# A nanobody against a Sporosarcina helix-turn-helix regulator

The surface this nanobody covers is built around a short helix bearing an exposed phenylalanine, flanked by loops and by the two ends of the chain. It belongs to a helix-turn-helix transcriptional regulator from Sporosarcina. All structures and binding outcomes described here come from prediction, and none has been measured.

Target sequence: MISENGVPFYLIQTLHSLRLKYGMNSIDLAERIGVSLTTYEEWEKDSSAISFNHMLKLEEVFQMPSKYIYFGKDITLSNPERTNRK

Starting nanobody: EVQLVESGGGLVQPGGSLRLSCAASDYTISDDDIGWYRQAPGKGREFVAAITRGGSTEYADSVKGRFTISRDNSKNTVYLQMNSLRAEDTAVYYCAARRLGYYGKVYWGQGTQVTVSS

Here is the predicted structure of the unmutated complex.
Amino acid sequence: MISENGVPFYLIQTLHSLRLKYGMNSIDLAERIGVSLTTYEEWEKDSSAISFNHMLKLEEVFQMPSKYIYFGKDITLSNPERTNRK
Amino acid sequence: EVQLVESGGGLVQPGGSLRLSCAASDYTISDDDIGWYRQAPGKGREFVAAITRGGSTEYADSVKGRFTISRDNSKNTVYLQMNSLRAEDTAVYYCAARRLGYYGKVYWGQGTQVTVSS
Repeated sequence: MISENGVPFYLIQTLHSLRLKYGMNSIDLAERIGVSLTTYEEWEKDSSAISFNHMLKLEEVFQMPSKYIYFGKDITLSNPERTNRK
Repeated sequence: EVQLVESGGGLVQPGGSLRLSCAASDYTISDDDIGWYRQAPGKGREFVAAITRGGSTEYADSVKGRFTISRDNSKNTVYLQMNSLRAEDTAVYYCAARRLGYYGKVYWGQGTQVTVSS
């Protein structure tokens, strides 16, 4: 399955899943990004609040283009397989 | 597929002005946050300016007071007005649209060259 921007849905990941994939903790990520731990934890719950300036920082930290990163309010709906099966 | 197209780049003297446009075909950008980035030769991309779907703006410090981002939803277009251009503004300028919600997608344009040279 492929998203509207040509990215296979299984490649689009939340901040939480990326952090776990790379074996990082929230404190280290917040420091690398340059935000407070509280701000980073809020982003893991609602990544729609992330500014465009920080979006570039996330690309640098995860070494991943932003089109592979989920930005949205409902993290439970970030699973493309559930949503594409309608 | 969604495609963003930047236009309005070119060659301009220091102190001059350009207006960049970011438009989408077959896609309404009025519900998206839109941003401009730039990349100079041999450097990483840097943030320039952004405008939310609600109209709030953000600017990089290096462009504050010189650049203005705006949107015209009736034309499905976002503009970057660049005034008082300097040699260090020379770069390829990219727009990006962040569609919020279910899949949280970001789309990028192909870029438009801005060259500030005397």

Residues are numbered sequentially along each chain, without an antibody numbering scheme, and every mutation is in the binder. At the start, binder D33, Y37, F47, A50 and R98 surround target F52. The binder's CDR3 loop extends across target S48, M55 and F71 toward E4. Each trial mutates the running best and is compared with it.

Trial 1. L100R, Y103S and Y107V alter CDR3, where L100 rests on target S48, Y103 lies against target F9 and P80, and Y107 hydrogen-bonds to target E4 and touches N5. In the event of these mutations, affinity will probably increase. Binder R100 and R98 now meet target A49, S103 grazes target Y70, and V107 has no lasting partner. The contacts do not explain the gain, but all three mutations enter the running best.

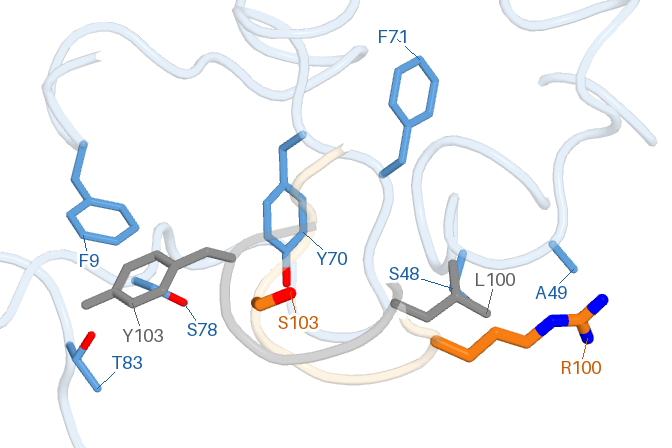
Y103S and L100R near target F9, S48, A49 and Y70, with old side chains gray, new ones orange and target residues blue. Dashes in these pictures mark polar contacts in a single prediction; the text counts only contacts that most of the models share.

Trial 2. G101D and G104P replace glycines that form backbone-to-backbone hydrogen bonds with target K73 and F71, respectively. Predicted binding, given this pair, drops sharply. The binder has no reliable placement. Proline lacks an amide hydrogen and aspartate allows fewer backbone angles than glycine, so either might disrupt the pairing.

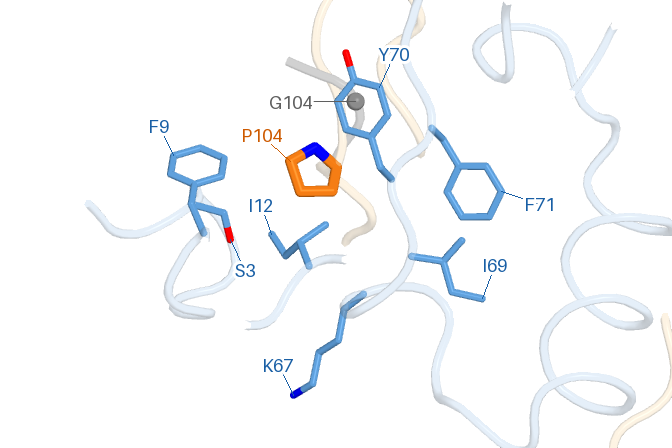
G104P beside target I69, Y70 and F71.

Trial 3. R100H and G104P change the residue touching target A49 and the glycine bonded to target F71. It would seem that they leave predicted affinity lower. H100 finds no stable contact, and binder R98 loses target A49. P104 lies against target F71 without the hydrogen bond, probably a poor exchange, although the histidine may share the cost.

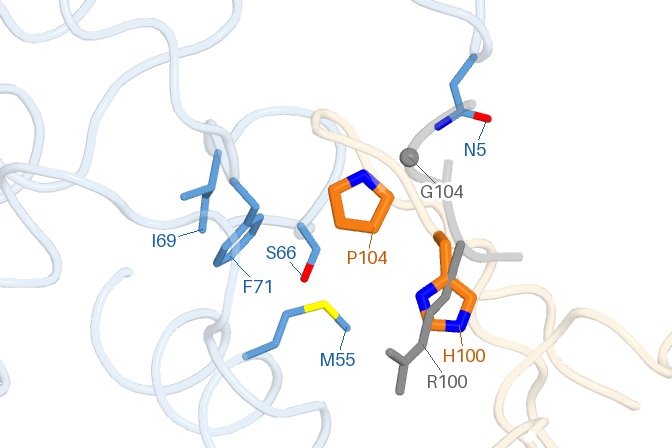
G104P and R100H with target M55, I69 and F71, the old binder overlaid on the new pose.

Trial 4. G35V in CDR1 and E58H in CDR2 affect light contacts, G35 with target F52 and E58 with target S51 and N53. It is this pair whose consequences are computed next: binding worsens greatly. No dependable complex emerges. A branched valine may occupy space that the target's phenylalanine needs, though its effect is not separated from the histidine's.

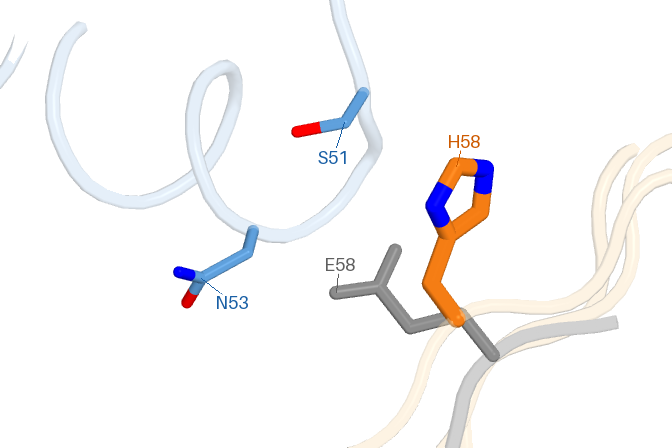
E58H beside target S51 and N53.

Trial 5. G101D and K105P replace the glycine paired with target K73 and a lysine resting on target I12. The predicted binding call is a loss. The binder's position becomes uncertain, as in the earlier trial with D101. Both mutations restrict the backbone and could keep CDR3 from following the target's surface.

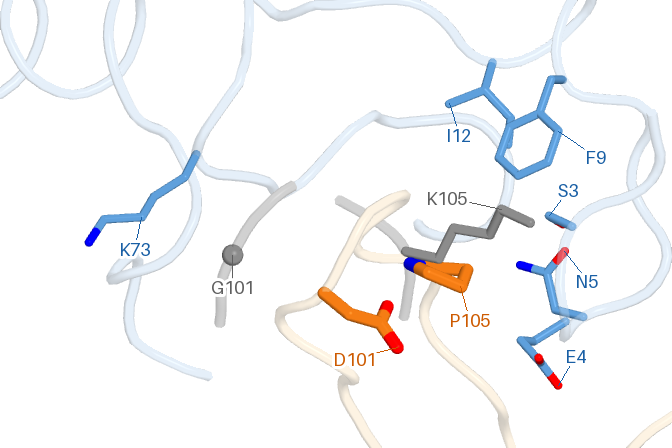
K105P and G101D near target I12 and K73.

Trial 6. A96N, R98G and K105S change an alanine grazing target F52, a central arginine and the lysine on target I12. R98 hydrogen-bonds to the backbone of target S48 and I50 and touches A49, F52 and M55. With these mutations, affinity will probably fall steeply. No credible pose results. Losing the arginine is a plausible cause, since glycine supplies neither its reach nor its side-chain hydrogen bonds.

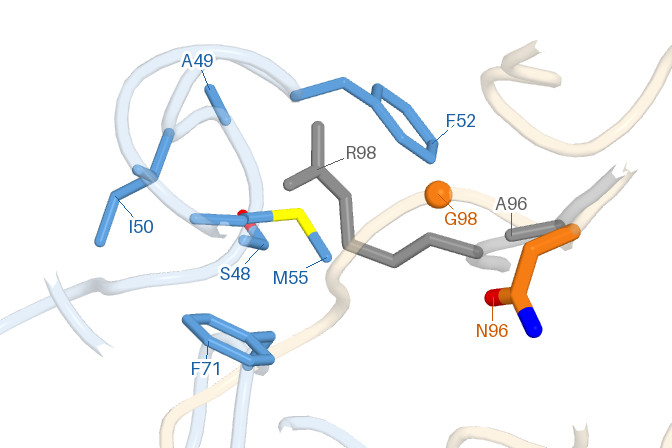
R98G and A96N near target S48, I50 and F52, the variant overlaid on the earlier design's pose.

Trial 7. G35I and R98M replace the glycine beside target F52 and the arginine bonded to target S48 and I50. Modelled binding, given both, drops sharply. Again the complex cannot be placed with confidence. Methionine is long but cannot donate hydrogen bonds to backbone carbonyls, and isoleucine may crowd the phenylalanine. Either could suffice.

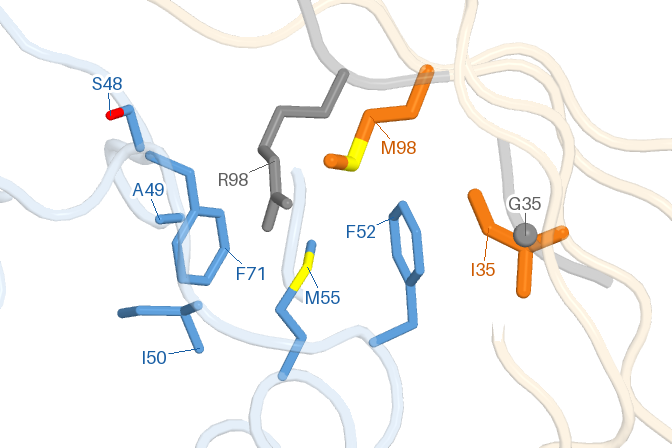
R98M and G35I near target S48, I50, F52 and M55.

Trial 8. R100Q and K105L remove positive charges from residues touching target A49 and I12, respectively. It would seem that the pair leaves predicted affinity higher. Q100 brushes target S48, and L105 nestles against target N5 and I12. Binder E1 gains target N5 and G6, and binder V2 pairs its backbone with target E4, while R98 loses target A49. Leucine plausibly suits the nonpolar I12 better than lysine does, though neither mutation is isolated. Both join the running best.

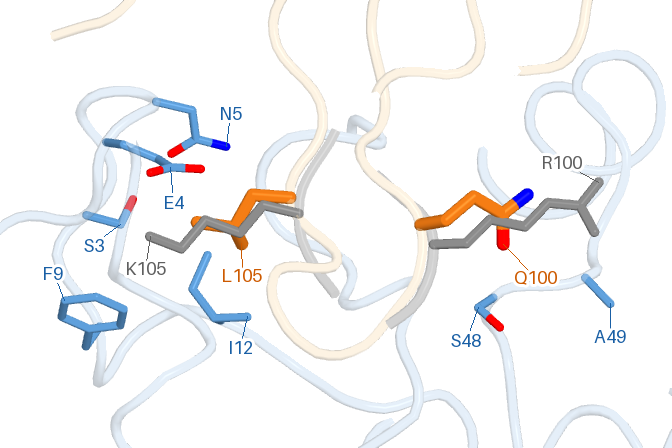
K105L and R100Q near target N5, I12, S48 and A49.

Trial 9. A96R, R98L and Q100M replace the arginine bonded to target S48 and I50 and two neighbours that skim target F52 and S48. For this trio, the computed consequence is much worse binding. The binder shifts. R96 touches target F52, forms a salt bridge with E59 and hydrogen-bonds to S66; L98 meets target M55 and F71; M100 meets target S48. These additions apparently cannot offset the loss of R98's bonds and of others, including binder Y102's backbone bond to target Y70.

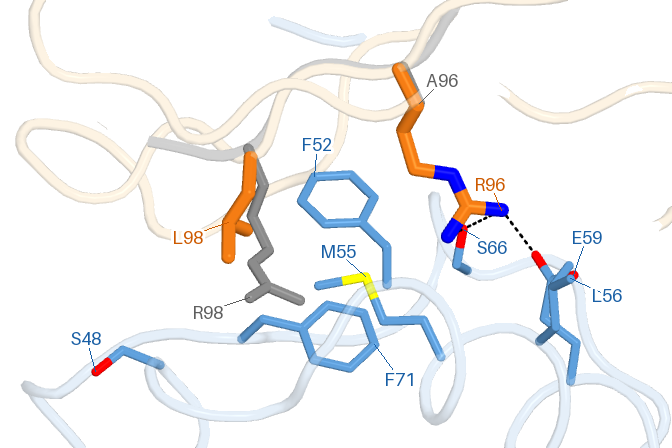
R98L and A96R among target F52, M55, E59, S66 and F71.

Trial 10. D33E lengthens a residue lying against target F52, and S103R replaces a serine that, in the running best, hydrogen-bonds to target E4. The predicted call is a loss of binding. E33 keeps its contact and R103 forms a salt bridge with target E4, so the contacts offer no clear explanation. An exposed salt bridge may add little, because water already satisfies both charges.

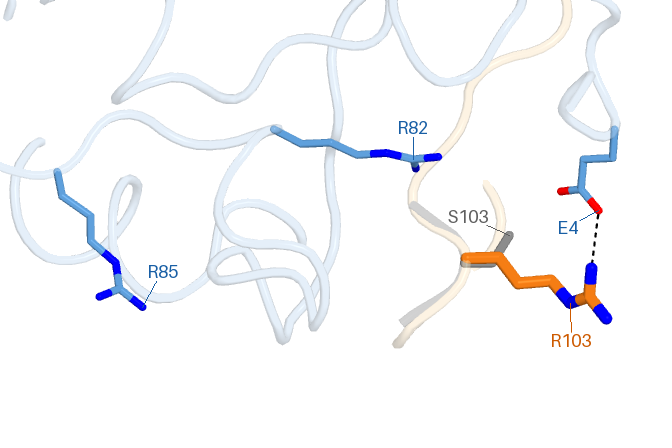
S103R near target E4, R82 and R85.

Trial 11. Y27T and I34R change residues grazing target R85 and F52. V106N changes a valine that touches target M55 and F71 and bonds through its backbone to target N5. With all three, affinity will probably decrease. The pose moves: T27 is disengaged, R34 still grazes target F52, and N106 only brushes target N5. Asparagine likely suits the nonpolar patch poorly, though an arginine at the normally inward-facing position 34 could also disturb the fold.

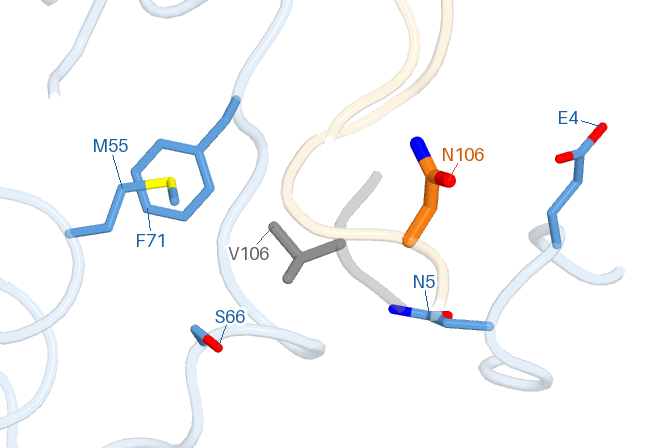
V106N near target N5, M55 and F71.

Trial 12. R99Q, S103Y and L105S replace an arginine close to the like-charged target R85, the serine bonded to target E4, and the leucine on target N5 and I12. Expected binding, given these mutations, drops. Q99 reaches target E4 and Y103 meets target M1 and F9, but S105 makes only glancing contacts, and binder Y102 loses its bond to target Y70. Serine may be too small to cover the target's I12.

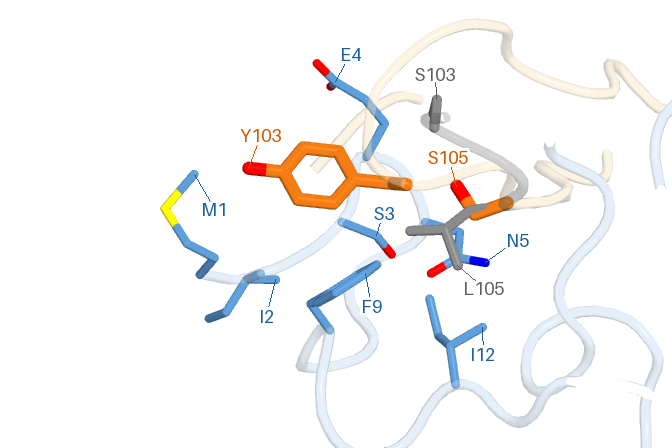
S103Y and L105S near target M1, E4, F9 and I12, the old binder overlaid on the new pose.

Trial 13. L105N and V106T put polar groups in place of the leucine on target N5 and I12 and the valine on target M55 and F71. It would seem that they leave modelled affinity lower. N105 keeps target I12 and bonds to the backbone of K67, while T106 keeps target N5 and M55 but loses F71. Binder R98 and Y102 lose their bonds to target S48 and Y70. As sizes change little, polarity is the likely problem.

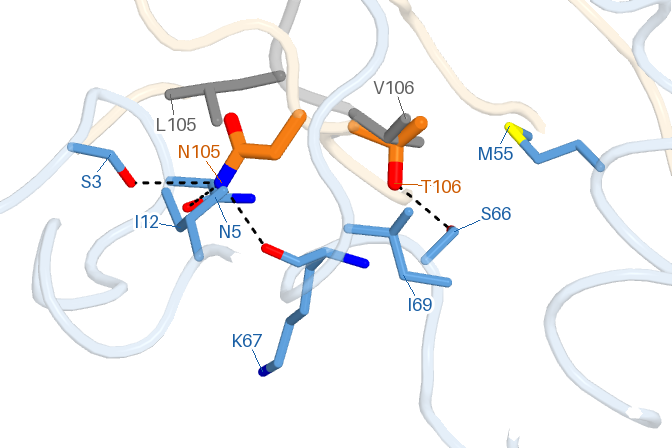
L105N and V106T near target N5, I12, M55 and K67.

Trial 14. S103Y and G104P replace the residues hydrogen-bonded to target E4 and F71, respectively. For this pair, the predicted consequence is worse binding. Y103 has no persistent partner, and P104 lies along target Y70, F71 and G72 without the backbone bond. As in trial 3, surface contact appears not to replace backbone pairing, though the tyrosine may contribute.

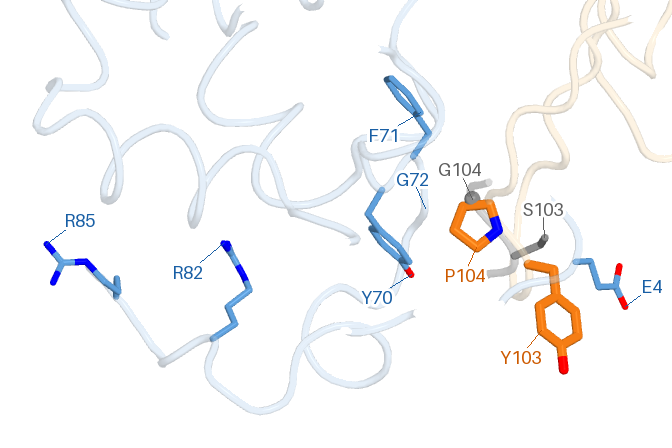
G104P and S103Y near target E4, Y70, F71 and G72.

Trial 15. I34V and G35S make small changes to two residues at the edge of target F52. The computed binding call is a large loss. V34 still grazes the phenylalanine, S35 makes fuller contact with it, and binder V107 loses a contact with target N5. These differences hardly explain so large an effect. Together with trials 4 and 7, however, the result suggests that position 35 has no room for a side chain.

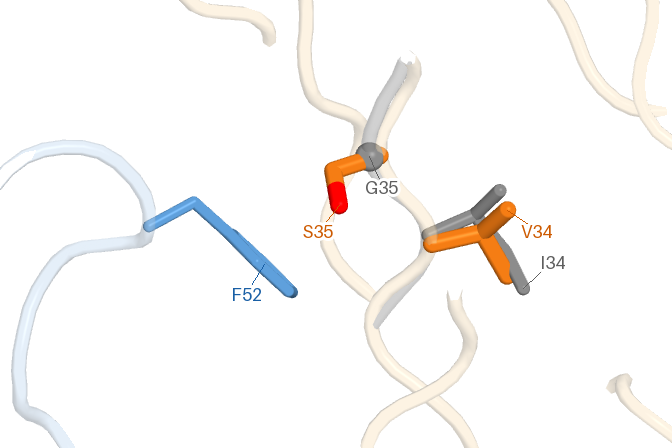
G35S and I34V beside target F52.

Trial 16. D31Q changes a residue without a regular target partner. Y102E replaces a tyrosine that touches target K73, D74 and N79 and bonds through its backbone to target Y70. In the event of both, affinity will probably stay about level. Q31 remains disengaged and E102 only skims target Y70 and L77. The tyrosine's contacts thus seem dispensable, but with no predicted gain the running best is unchanged.

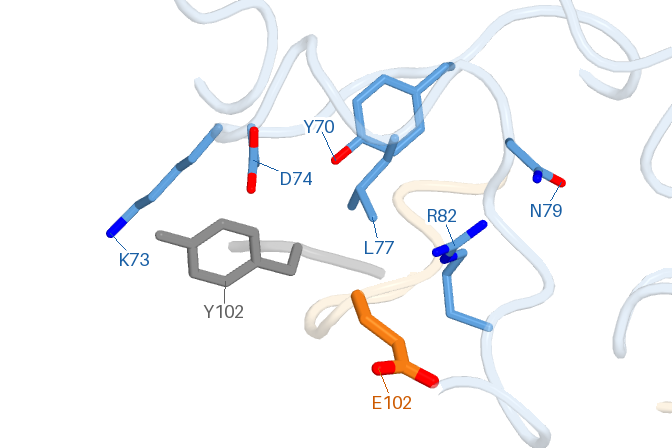
Y102E near target Y70, K73, D74, L77 and N79.

Trial 17. Y27W and R99S both border target R85, which the tyrosine grazes and the arginine meets with a like charge. Predicted binding, given the pair, rises. W27 rests against target R85, S99 lightly touches target S48, F71 and R85, and the backbone of binder L105 gains a hydrogen bond to target R85. Binder V107 loses target N5. A broad aromatic ring and relief of repulsion may both help, although removing R99 did not bring a net gain in trial 12. Both mutations enter the running best.

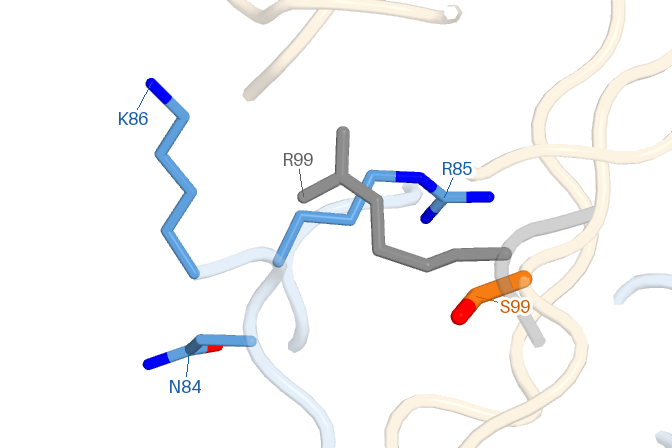
R99S beside target N84, R85 and K86.

Trial 18. T28S, A50P and G101L change residues that respectively brush target K86, touch target F52 and pair with the backbone of target K73. It would seem that they leave predicted affinity far lower. S28 disengages, P50 keeps target F52, and L101 trades its bond for faint contacts with target R85 and K86. Binder W27 loses its contact with target R85, and binder D32 its salt bridge to it. Leucine may reroute CDR3, while proline could distort the strand at position 50.

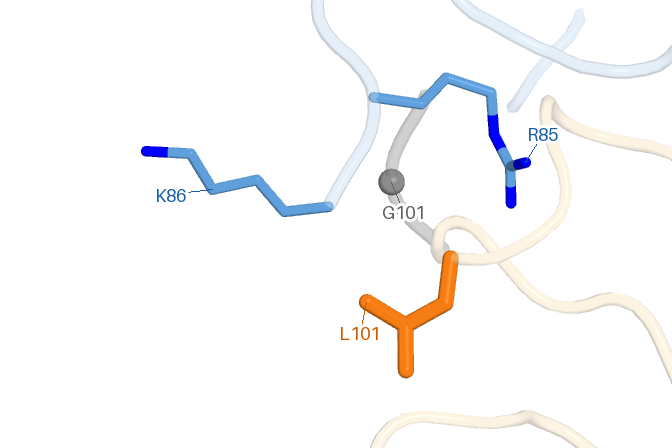
G101L near target R85 and K86, the old binder overlaid on the new pose.

Trial 19. A97S, G101N and S103T replace residues now hydrogen-bonded to target R85, K73 and T83, respectively. The modelled consequence of this trio is worse binding. S97 and N101 hold no lasting contacts, and T103 bonds to target E4 instead. Binder Y102 and L105 lose their bonds to target Y70 and R85. Every replacement of G101 accompanies a predicted loss, which suggests that the loop needs glycine's flexibility there.

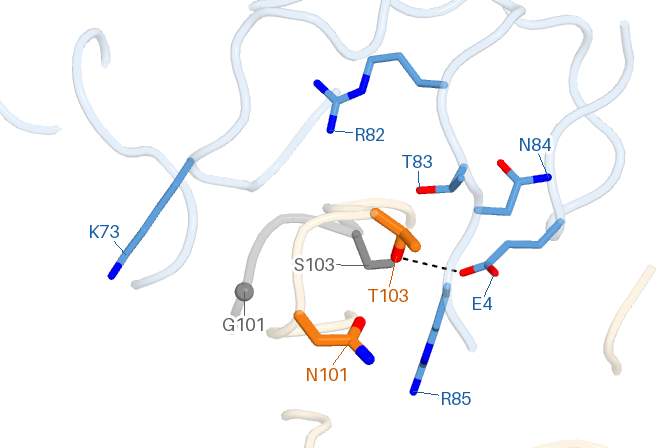
S103T and G101N near target E4, K73, T83 and R85.

The best design overall comes from trial 17 and carries Y27W, R99S, L100Q, Y103S, K105L and Y107V relative to the start. It is predicted to bind far better than the starting nanobody, with a confidently modelled interface.

Final nanobody: EVQLVESGGGLVQPGGSLRLSCAASDWTISDDDIGWYRQAPGKGREFVAAITRGGSTEYADSVKGRFTISRDNSKNTVYLQMNSLRAEDTAVYYCAARSQGYSGLVVWGQGTQVTVSS

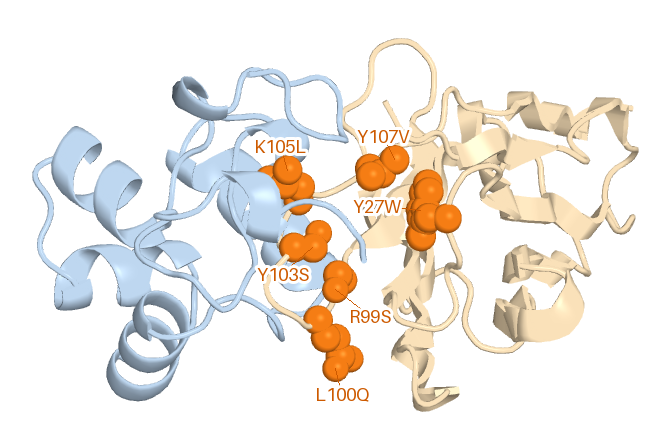
The final complex, with the target pale blue, the binder pale orange and side chains that differ from the start as orange spheres.

The predictions favor a binder that encloses target F52 with aromatic Y37 and F47, keeps glycine at 35, and uses arginine at 98 to hydrogen-bond to the backbone of target S48 and I50. They favor glycines at binder 101 and 104, paired with target K73 and F71, and nonpolar side chains at 105 and 106, covering target I12, M55 and F71. Target R85 appears best served by binder W27, the acidic D32 and a small, neutral residue at 99. Serine is favored at binder 103, whereas 102 seems tolerant.

The changes to avoid, by these predictions, are side chains at the three glycines, proline at 104 or 105, loss of R98, and polar replacements at 105 and 106. Because mutations are always tried in combination, each preference remains an inference.